Antibody Fv design against a Thalassolituus phage tail assembly chaperone

The target is a phage tail assembly chaperone from Thalassolituus: MSEETGKKIGLTIGEDELRFNVSLSAYNNCLNSMTESNKVAPSFNFAIATVHPEDKEKLMVWLDQGLATDIAGHLMTEFRPKVQITVKA

The starting Fv, numbered sequentially along each chain: VH: EVQLLESGGGLVQPGGSLRLSCAASGFIDSFAFMAWVRQAPGKGLEWVSRIYSSDGSTHYADSVKGRFTISRDNSKNTLYLQMNSLRAEDTAVYYCAGQRDDDDDDYSYGGYGYFDHWGQGTLVTVSS VL: DIQMTQSPSSLSASVGDRVTITCRASQSIYNLLAWYQQKPGKAPKLLIYKATSLQTGVPSRFSGSGSGTEFSLTISGLQPDDFATYYCQQSRIHPWTFGQGTKVEIK

Co-folded model of the target and the binder:
């Protein structure tokens, strides 16, 4: 009851294996914070908020290299369910 | 509101041991992490150790590594610090602290690493 | 280890003054910085997290700014309740470290 449900997502970045747990709340917060002129900070915050605690320092090395939006993009893509949405005829 | 209450401090001789307890008034699992932070008399704050709720992983300051052990018992809503081989420089008020993220920022596994809840502290004095 | 250096170590100010405390990190910590207030005999209290975000219940006269290696805490219109010691803290790299503190005293 004290745990929040999230989707566990693993990323391989270079030779590093990083673990993330992405909840709907974190996903929505990232989307709601993004604008056309402000994508890096929300992406950085999203990655930090969702990374497994033991992988945080590895993540920071990649964030130093400007990969915040790339990492967030992959996490968001993997979070979304792979279902078709069609308009009812 | 969750409250934290430390106990177990006291006077101990060098080389001795103490176990500190921190009782939480709510579910201890609701914290992203919990930690011990100490403050020597008249000095600043020093982080000692933390334990993440997500996987139970621990980390220690170099000054206490190998001598102190952080642990928790979720069924008792209690955080512990076992302190062995105590030294005079371990004399301090020991605070139990944690990150709960009660705010709209909402959803952090503790990656930001700040302490929004603190206990009142318990004094440990290491002296002959 | 990341060293956090606060400036000044102490200051004297009057009620109503605007005071600014700075905190410098020995290497970039991005926005992973928090500010705490501590009164004698009491536990620290969180004021600012993520460098600029105001904790719930903290008066709006407190504000944080900065990123990277240089950070500031500003109190606009100092009140009697604000005379305390202030600490910054980084969480980029273990060990998590605090600045040495800045004591704000009544003039």
């Amino acid at each position: 009851m004290s745990e929040e449900t999230g989707k566990k997502i693993g990323l391989t970045i270079g030779e590093d294996e990083l673990r993330f747990n992405v909840s709907l709340s974190a996903y929505n917060n990232c989307l709601n914070s993004m604008t056309e002129s402000n994508k890096v900070a929300p992406s950085f915050n999203f990655a930090i908020a969702t990374v497994h605690p033991e992988d945080k320092e590895k993540l920071m090395v990649w964030l130093d290299q400007g990969l915040a939006t790339d990492i967030a993009g992959h996490l968001m893509t993997e979070f979304r369910p792979k279902v078709q949405i069609t308009v009812k005829a | 509101e969750v409250q934290l209450l430390e106990s177990g401090g006291g006077l101990v001789q060098p080389g001795g041991s103490l176990r500190l307890s921190c009782a939480a008034s709510g579910f201890i699992d609701s914290f992203a992490f919990m930690a011990w932070v100490r403050q020597a008399p008249g000095k600043g704050l020093e982080w000692v150790s933390r334990i993440y709720s997500s996987d139970g992983s621990t980390h220690y300051a170099d000054s206490v590594k190998g001598r102190f052990t952080i642990s928790r018992d979720n069924s008792k809503n209690t955080l512990y610090l076992q302190m062995n081989s105590l030294r005079a420089e371990d004399t301090a008020v020991y605070y139990c602290a944690g990150q709960r993220d009660d705010d709209d920022d909402d959803y952090s596994y503790g990656g930001y690493g700040y302490f929004d809840h603190w206990g009142q502290g318990t004094l440990v004095t290491v002296s002959s | 280890d990341i060293q956090m250096t606060q400036s000044p170590s102490s200051l004297s100010a009057s009620v109503g003054d605007r005071v600014t405390i700075t905190c410098r990190a020995s290497q970039s910590i991005y926005n992973l910085l928090a500010w705490y207030q501590q009164k004698p005999g009491k536990a620290p209290k969180l004021l600012i997290y993520k460098a600029t975000s105001l904790q719930t219940g903290v008066p709006s006269r407190f504000s944080g700014s900065g990123s990277g290696t240089e950070f500031s805490l500003t109190i606009s219109g100092l009140q009697p309740d604000d005379f305390a010691t202030y600490y910054c803290q980084q969480s980029r790299i273990h060990p998590w470290t605090f600045g040495q503190g800045t004591k704000v005293e009544i003039k």

Structures and outcomes alike are computational, so every verdict comes from a prediction and none from an experiment.

Mutant 1. VH Y107→S, in CDR-H3, is computed to be neutral, and the starting design remains the baseline. The tyrosine rests against target E4 and S23, whereas serine only grazes target A49. Elsewhere, VH Y112 picks up a hydrogen bond to target N45. The ring at VH 107 appears to be dispensable.

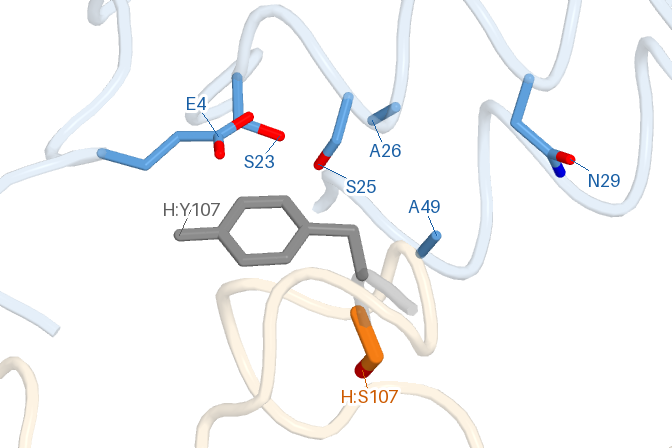
VH Y107→S, with the old side chain in gray, the new one in orange, and target residues including E4, S23 and A49 in blue. Throughout, dashed lines are the polar contacts of just the one model drawn; a bond that most other predictions lack is treated as absent in the text.

Mutant 2. VL L32→W, in CDR-L1, gives a large predicted loss and is dropped. Leucine makes a hydrophobic contact with M60, on a target helix. With tryptophan the Fv cannot be placed reliably, so its contacts are unknown, but the indole is probably too bulky for the space beside that methionine.

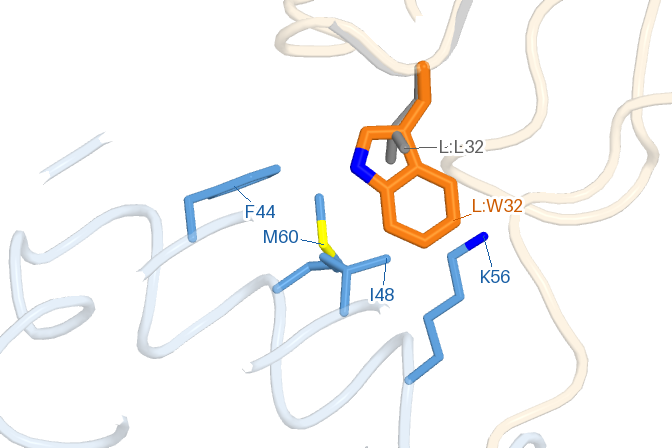
VL L32→W laid onto the earlier design's pose, with target F44, I48, K56 and M60.

Mutant 3. VL I93→D, in CDR-L3, is a predicted gain and becomes the baseline. Isoleucine only brushes target E57, and aspartate has no lasting contact with the target. The contacts do not explain why an acidic residue should help so near a glutamate.

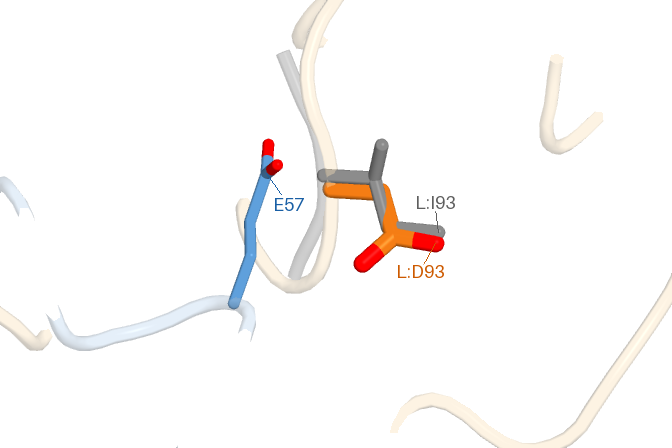
VL I93→D, with target E57.

Mutant 4. VH S108→D, in CDR-H3, leaves the prediction about where it was and is not kept. Serine and aspartate both make only glancing contact with target A49, which suggests that this side chain matters little. Elsewhere, VL Y30 settles against target D64, with no evident benefit.

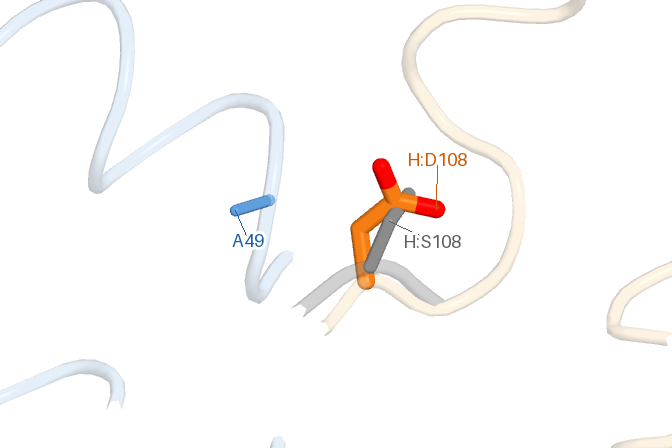
VH S108→D, with target A49.

Mutant 5. VH Y52→R, in CDR-H2, is computed to be strongly unfavorable, so the baseline stands. Tyrosine lies against target P53, a common pairing in which a flat aromatic face covers the proline ring. The arginine mutant has no dependable binding mode, plausibly because a flexible, charged chain cannot supply that face.

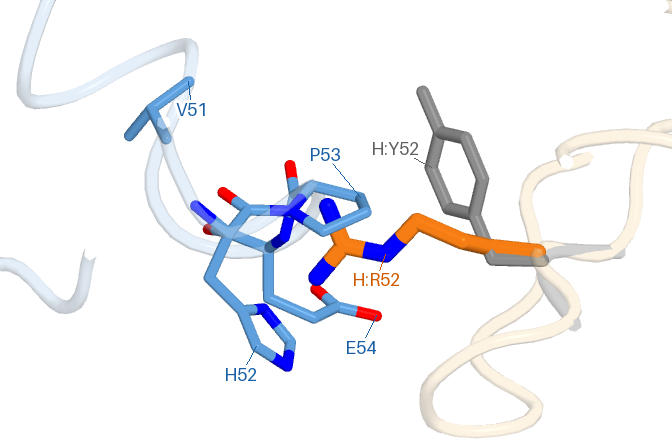
VH Y52→R laid onto the earlier design's pose, with target V51, H52, P53 and E54.

Mutant 6. VH Y112→R, in CDR-H3, brings a large predicted loss and is discarded. Tyrosine hydrogen-bonds to the backbone of target N45 and covers I48 and A49 on the same helix. With arginine the arrangement of the complex becomes uncertain. A charged group is likely a poor substitute for a ring over this mostly nonpolar patch.

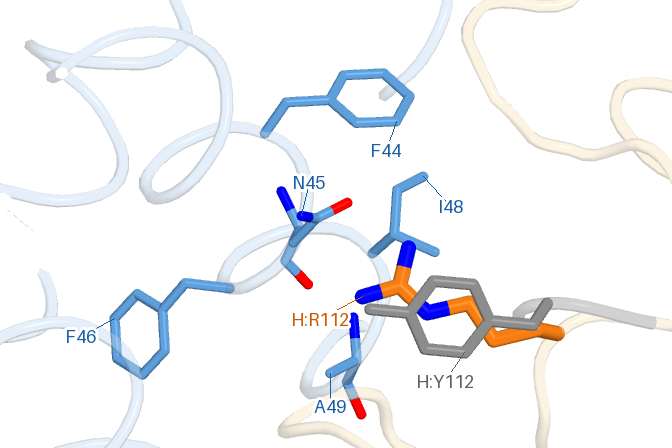
VH Y112→R laid onto the earlier design's pose, with target residues including N45, I48 and A49.

Mutant 7. VL Y30→F, in CDR-L1, is computed to be unfavorable, and tyrosine stays. Its ring sits against target F44 and M60, and it hydrogen-bonds to both the side chain and the backbone of target D64. Phenylalanine keeps the ring contacts and also touches target L63 and D64, but has no hydroxyl. The added packing apparently does not make up for the lost hydrogen bonds.

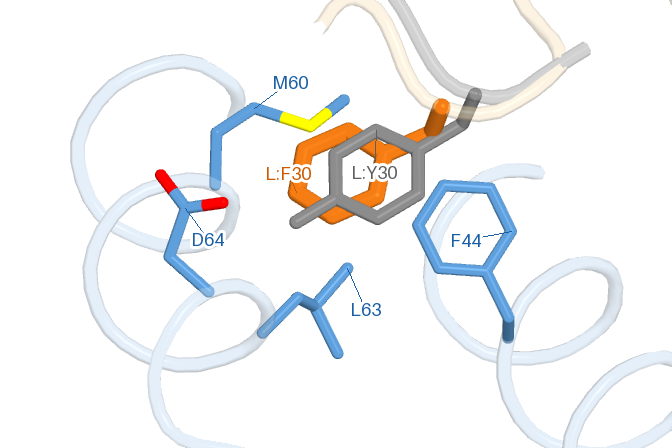
VL Y30→F, with target F44, M60, L63 and D64.

Mutant 8. VL P95→L, in CDR-L3, yields a predicted gain and joins VL D93 in the baseline. Neither proline nor leucine holds a contact with the target, but the neighboring VL H94 now presses against target E57. The effect may be indirect: removing proline's backbone constraint could let the loop seat that histidine better.

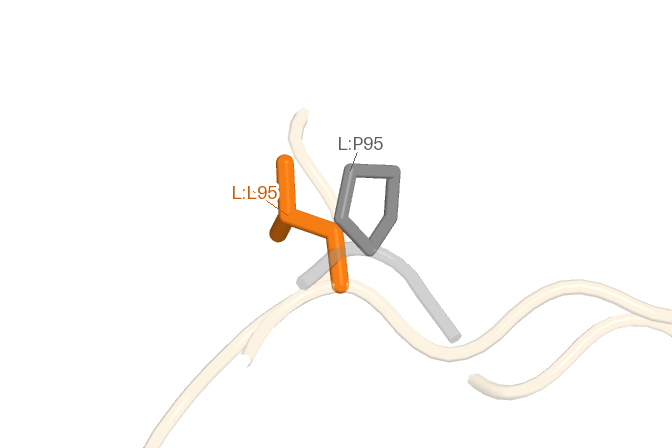
VL P95→L, with no target residue close enough to be drawn.

Mutant 9. For VH S57→K, in CDR-H2, the result is a predicted loss, and serine is retained. Serine lies against target E54 and hydrogen-bonds to it. Lysine still touches the glutamate but forms neither that bond nor a salt bridge. A like-charge approach between VL D93 and target E57 also disappears, without rescuing the mutant. The long side chain may fit poorly at such close range, despite its complementary charge.

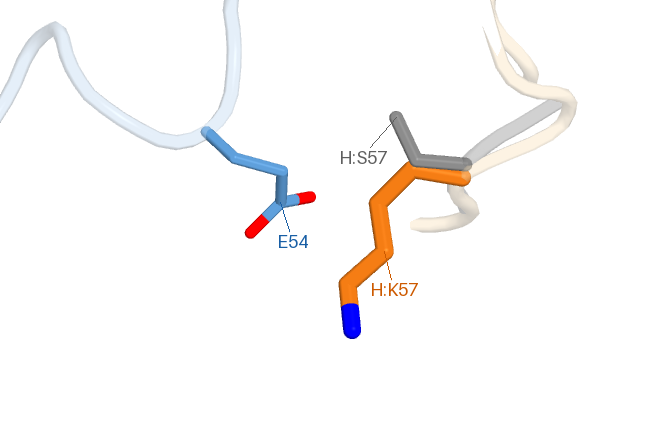
VH S57→K, with target E54.

Mutant 10. VH Y52→A, in CDR-H2, produces a large predicted loss and is set aside. Alanine removes the ring that covers target P53, and the Fv no longer has a well-defined position on the target. Since a small neutral residue fails as the long arginine does, the missing aromatic contact is the likeliest shared cause.

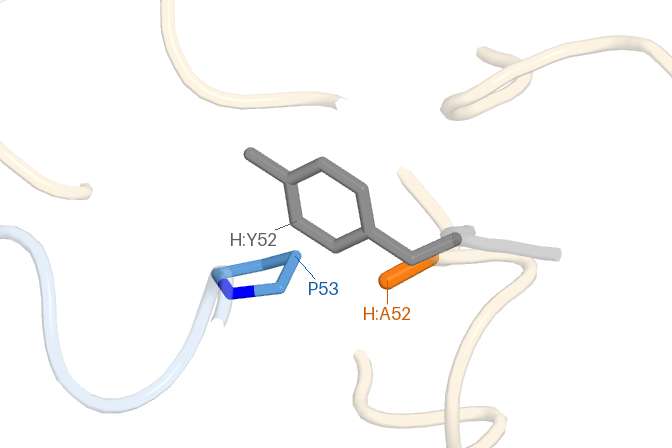
VH Y52→A, with target P53.

Mutant 11. VH Y112→N, in CDR-H3, is computed to be highly unfavorable, leaving the baseline unchanged. Tyrosine spans target N45, I48 and A49 and bonds to the N45 backbone. Asparagine can form hydrogen bonds too, yet no trustworthy complex emerges. Together with the arginine result, this suggests that polar groups cannot replace a broad nonpolar surface here.

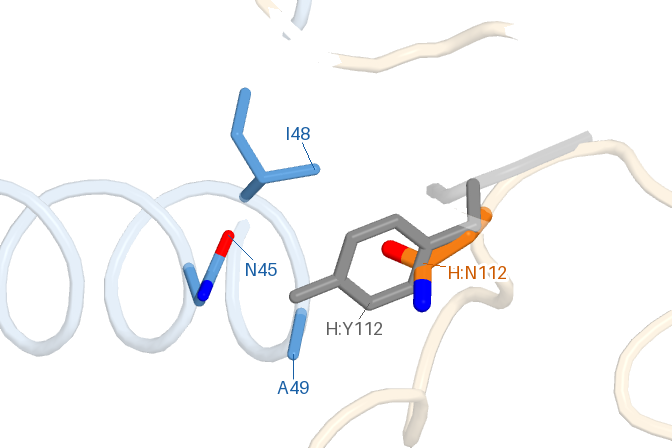
VH Y112→N, with target N45, I48 and A49.

Mutant 12. VH G111→W, in CDR-H3, comes out as a large predicted loss, so glycine stays. The glycine makes a backbone hydrogen bond with target K56, while the mutant's placement is too uncertain to read contacts from. The indole may crowd nearby target residues, or the loop may need a backbone shape that glycine adopts most easily.

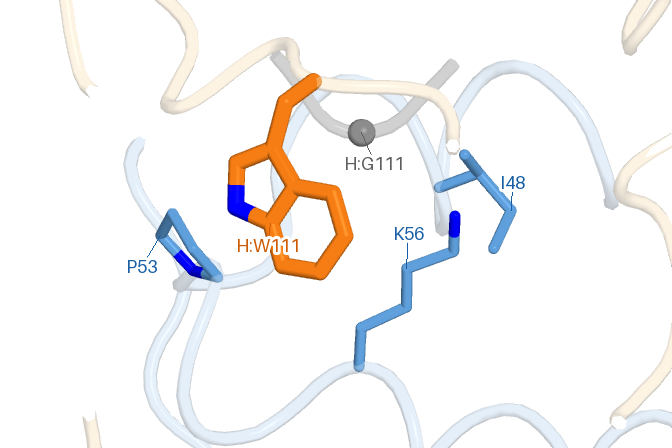
VH G111→W, with target I48, P53 and K56.

Mutant 13. VH Y112→W, in CDR-H3, is computed to be favorable and is carried into the baseline. Tryptophan stays against target N45 and I48, giving up tyrosine's contact with A49 and its bond to the N45 backbone. The like-charge approach of VL D93 to target E57 also goes. That hydrogen bond is evidently not essential, and the swaps at VH 112 together point to a large aromatic face as what this helix favors.

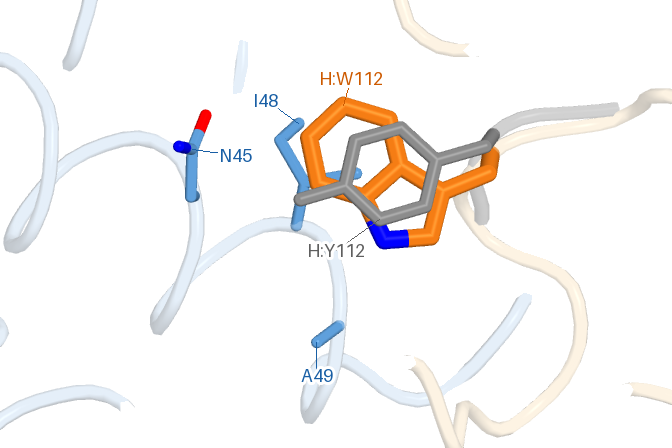
VH Y112→W, with target N45, I48 and A49.

Mutant 14. VH Y107→M, in CDR-H3, makes no clear predicted difference and is not adopted. In this baseline the tyrosine only skims target M1, S23 and A49, and methionine sits more firmly against S23. The loop also gains backbone hydrogen bonds from VH D103 and D104 to target N29, and a hydrogen bond from VH D105 to target S23. Extra contacts along this stretch seem to count for little.

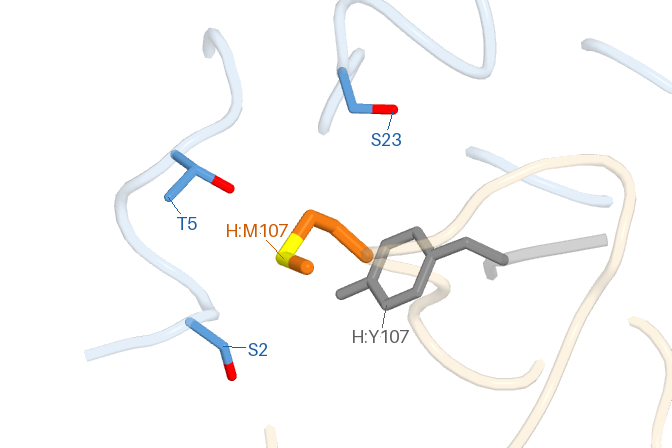
VH Y107→M, with the old binder laid onto the new pose and target S2, T5 and S23 drawn.

Mutant 15. With VH D104→E, in CDR-H3, the prediction is essentially unchanged, and so is the baseline. Aspartate has marginal contact with target N29, and the longer glutamate finds no stable partner. The swap preserves the charge at a seemingly peripheral position.

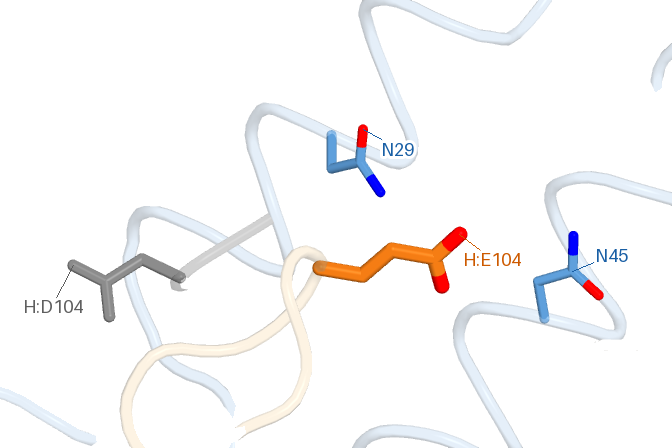
VH D104→E, with the old binder laid onto the new pose and target N29 and N45 drawn.

Mutant 16. VH S57→G, in CDR-H2, is computed to be about neutral, and the baseline keeps serine. Glycine loses the hydrogen bond to target E54 and hardly reaches that residue. The bond therefore looks expendable, and the predicted loss with lysine more likely reflects the bulk or charge that lysine adds.

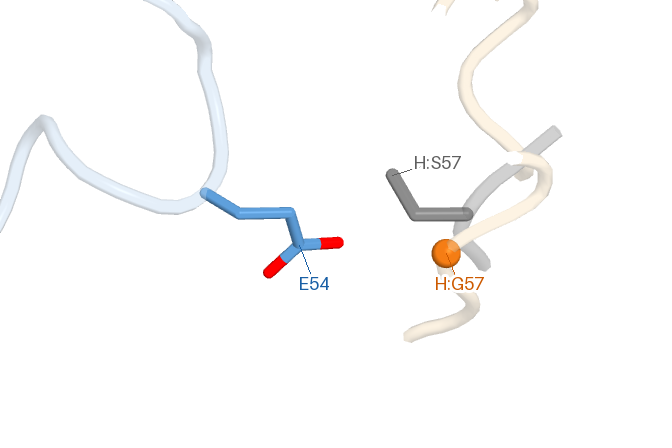
VH S57→G, with target E54.

The best design overall is mutant 13, which carries VL I93→D + VL P95→L + VH Y112→W. It shows a large predicted gain over the start, and its interface is modelled with confidence.

Its sequence: VH: EVQLLESGGGLVQPGGSLRLSCAASGFIDSFAFMAWVRQAPGKGLEWVSRIYSSDGSTHYADSVKGRFTISRDNSKNTLYLQMNSLRAEDTAVYYCAGQRDDDDDDYSYGGWGYFDHWGQGTLVTVSS VL: DIQMTQSPSSLSASVGDRVTITCRASQSIYNLLAWYQQKPGKAPKLLIYKATSLQTGVPSRFSGSGSGTEFSLTISGLQPDDFATYYCQQSRDHLWTFGQGTKVEIK

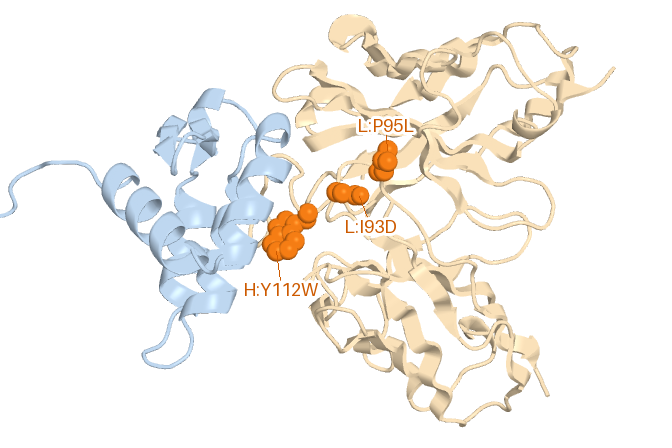
The whole final complex, with the target in pale blue, the binder in pale orange, and side chains that differ from the start as orange spheres.

Against this target, the predictions favor aromatic side chains over its helical, partly nonpolar patches. VH 112 calls for a large ring against target N45 and I48, with tryptophan preferred to tyrosine. VH 52 does best with its tyrosine on target P53. At VL 30, tyrosine is favored for combining a ring on target F44 and M60 with a hydroxyl that reaches D64. Beside these, the predictions prefer leucine at VL 32 against target M60, and glycine at VH 111 by target K56, to the much bulkier tryptophan.

Other modelled contacts are untested by swaps. VH Y109 lies along target T50 to P53 and hydrogen-bonds to N21, and VL R92 forms a salt bridge with target D64. Hydrogen bonds also link VH D55 and H59 to target H52 and E54, and VL N31, S91 and H94 to target N45, K56 and E57, respectively.

The predictions also favor aspartate at VL 93 and leucine at VL 95, on either side of VL H94, so residues without steady target contacts are worth varying. They are indifferent to the swaps tried at VH 104, 107 and 108, and accept either serine or glycine at VH 57. They argue against removing the rings at VH 52 and 112, deleting the hydroxyl of VL Y30, putting tryptophan at VL 32 or VH 111, and placing lysine at VH 57 simply because a target glutamate is near.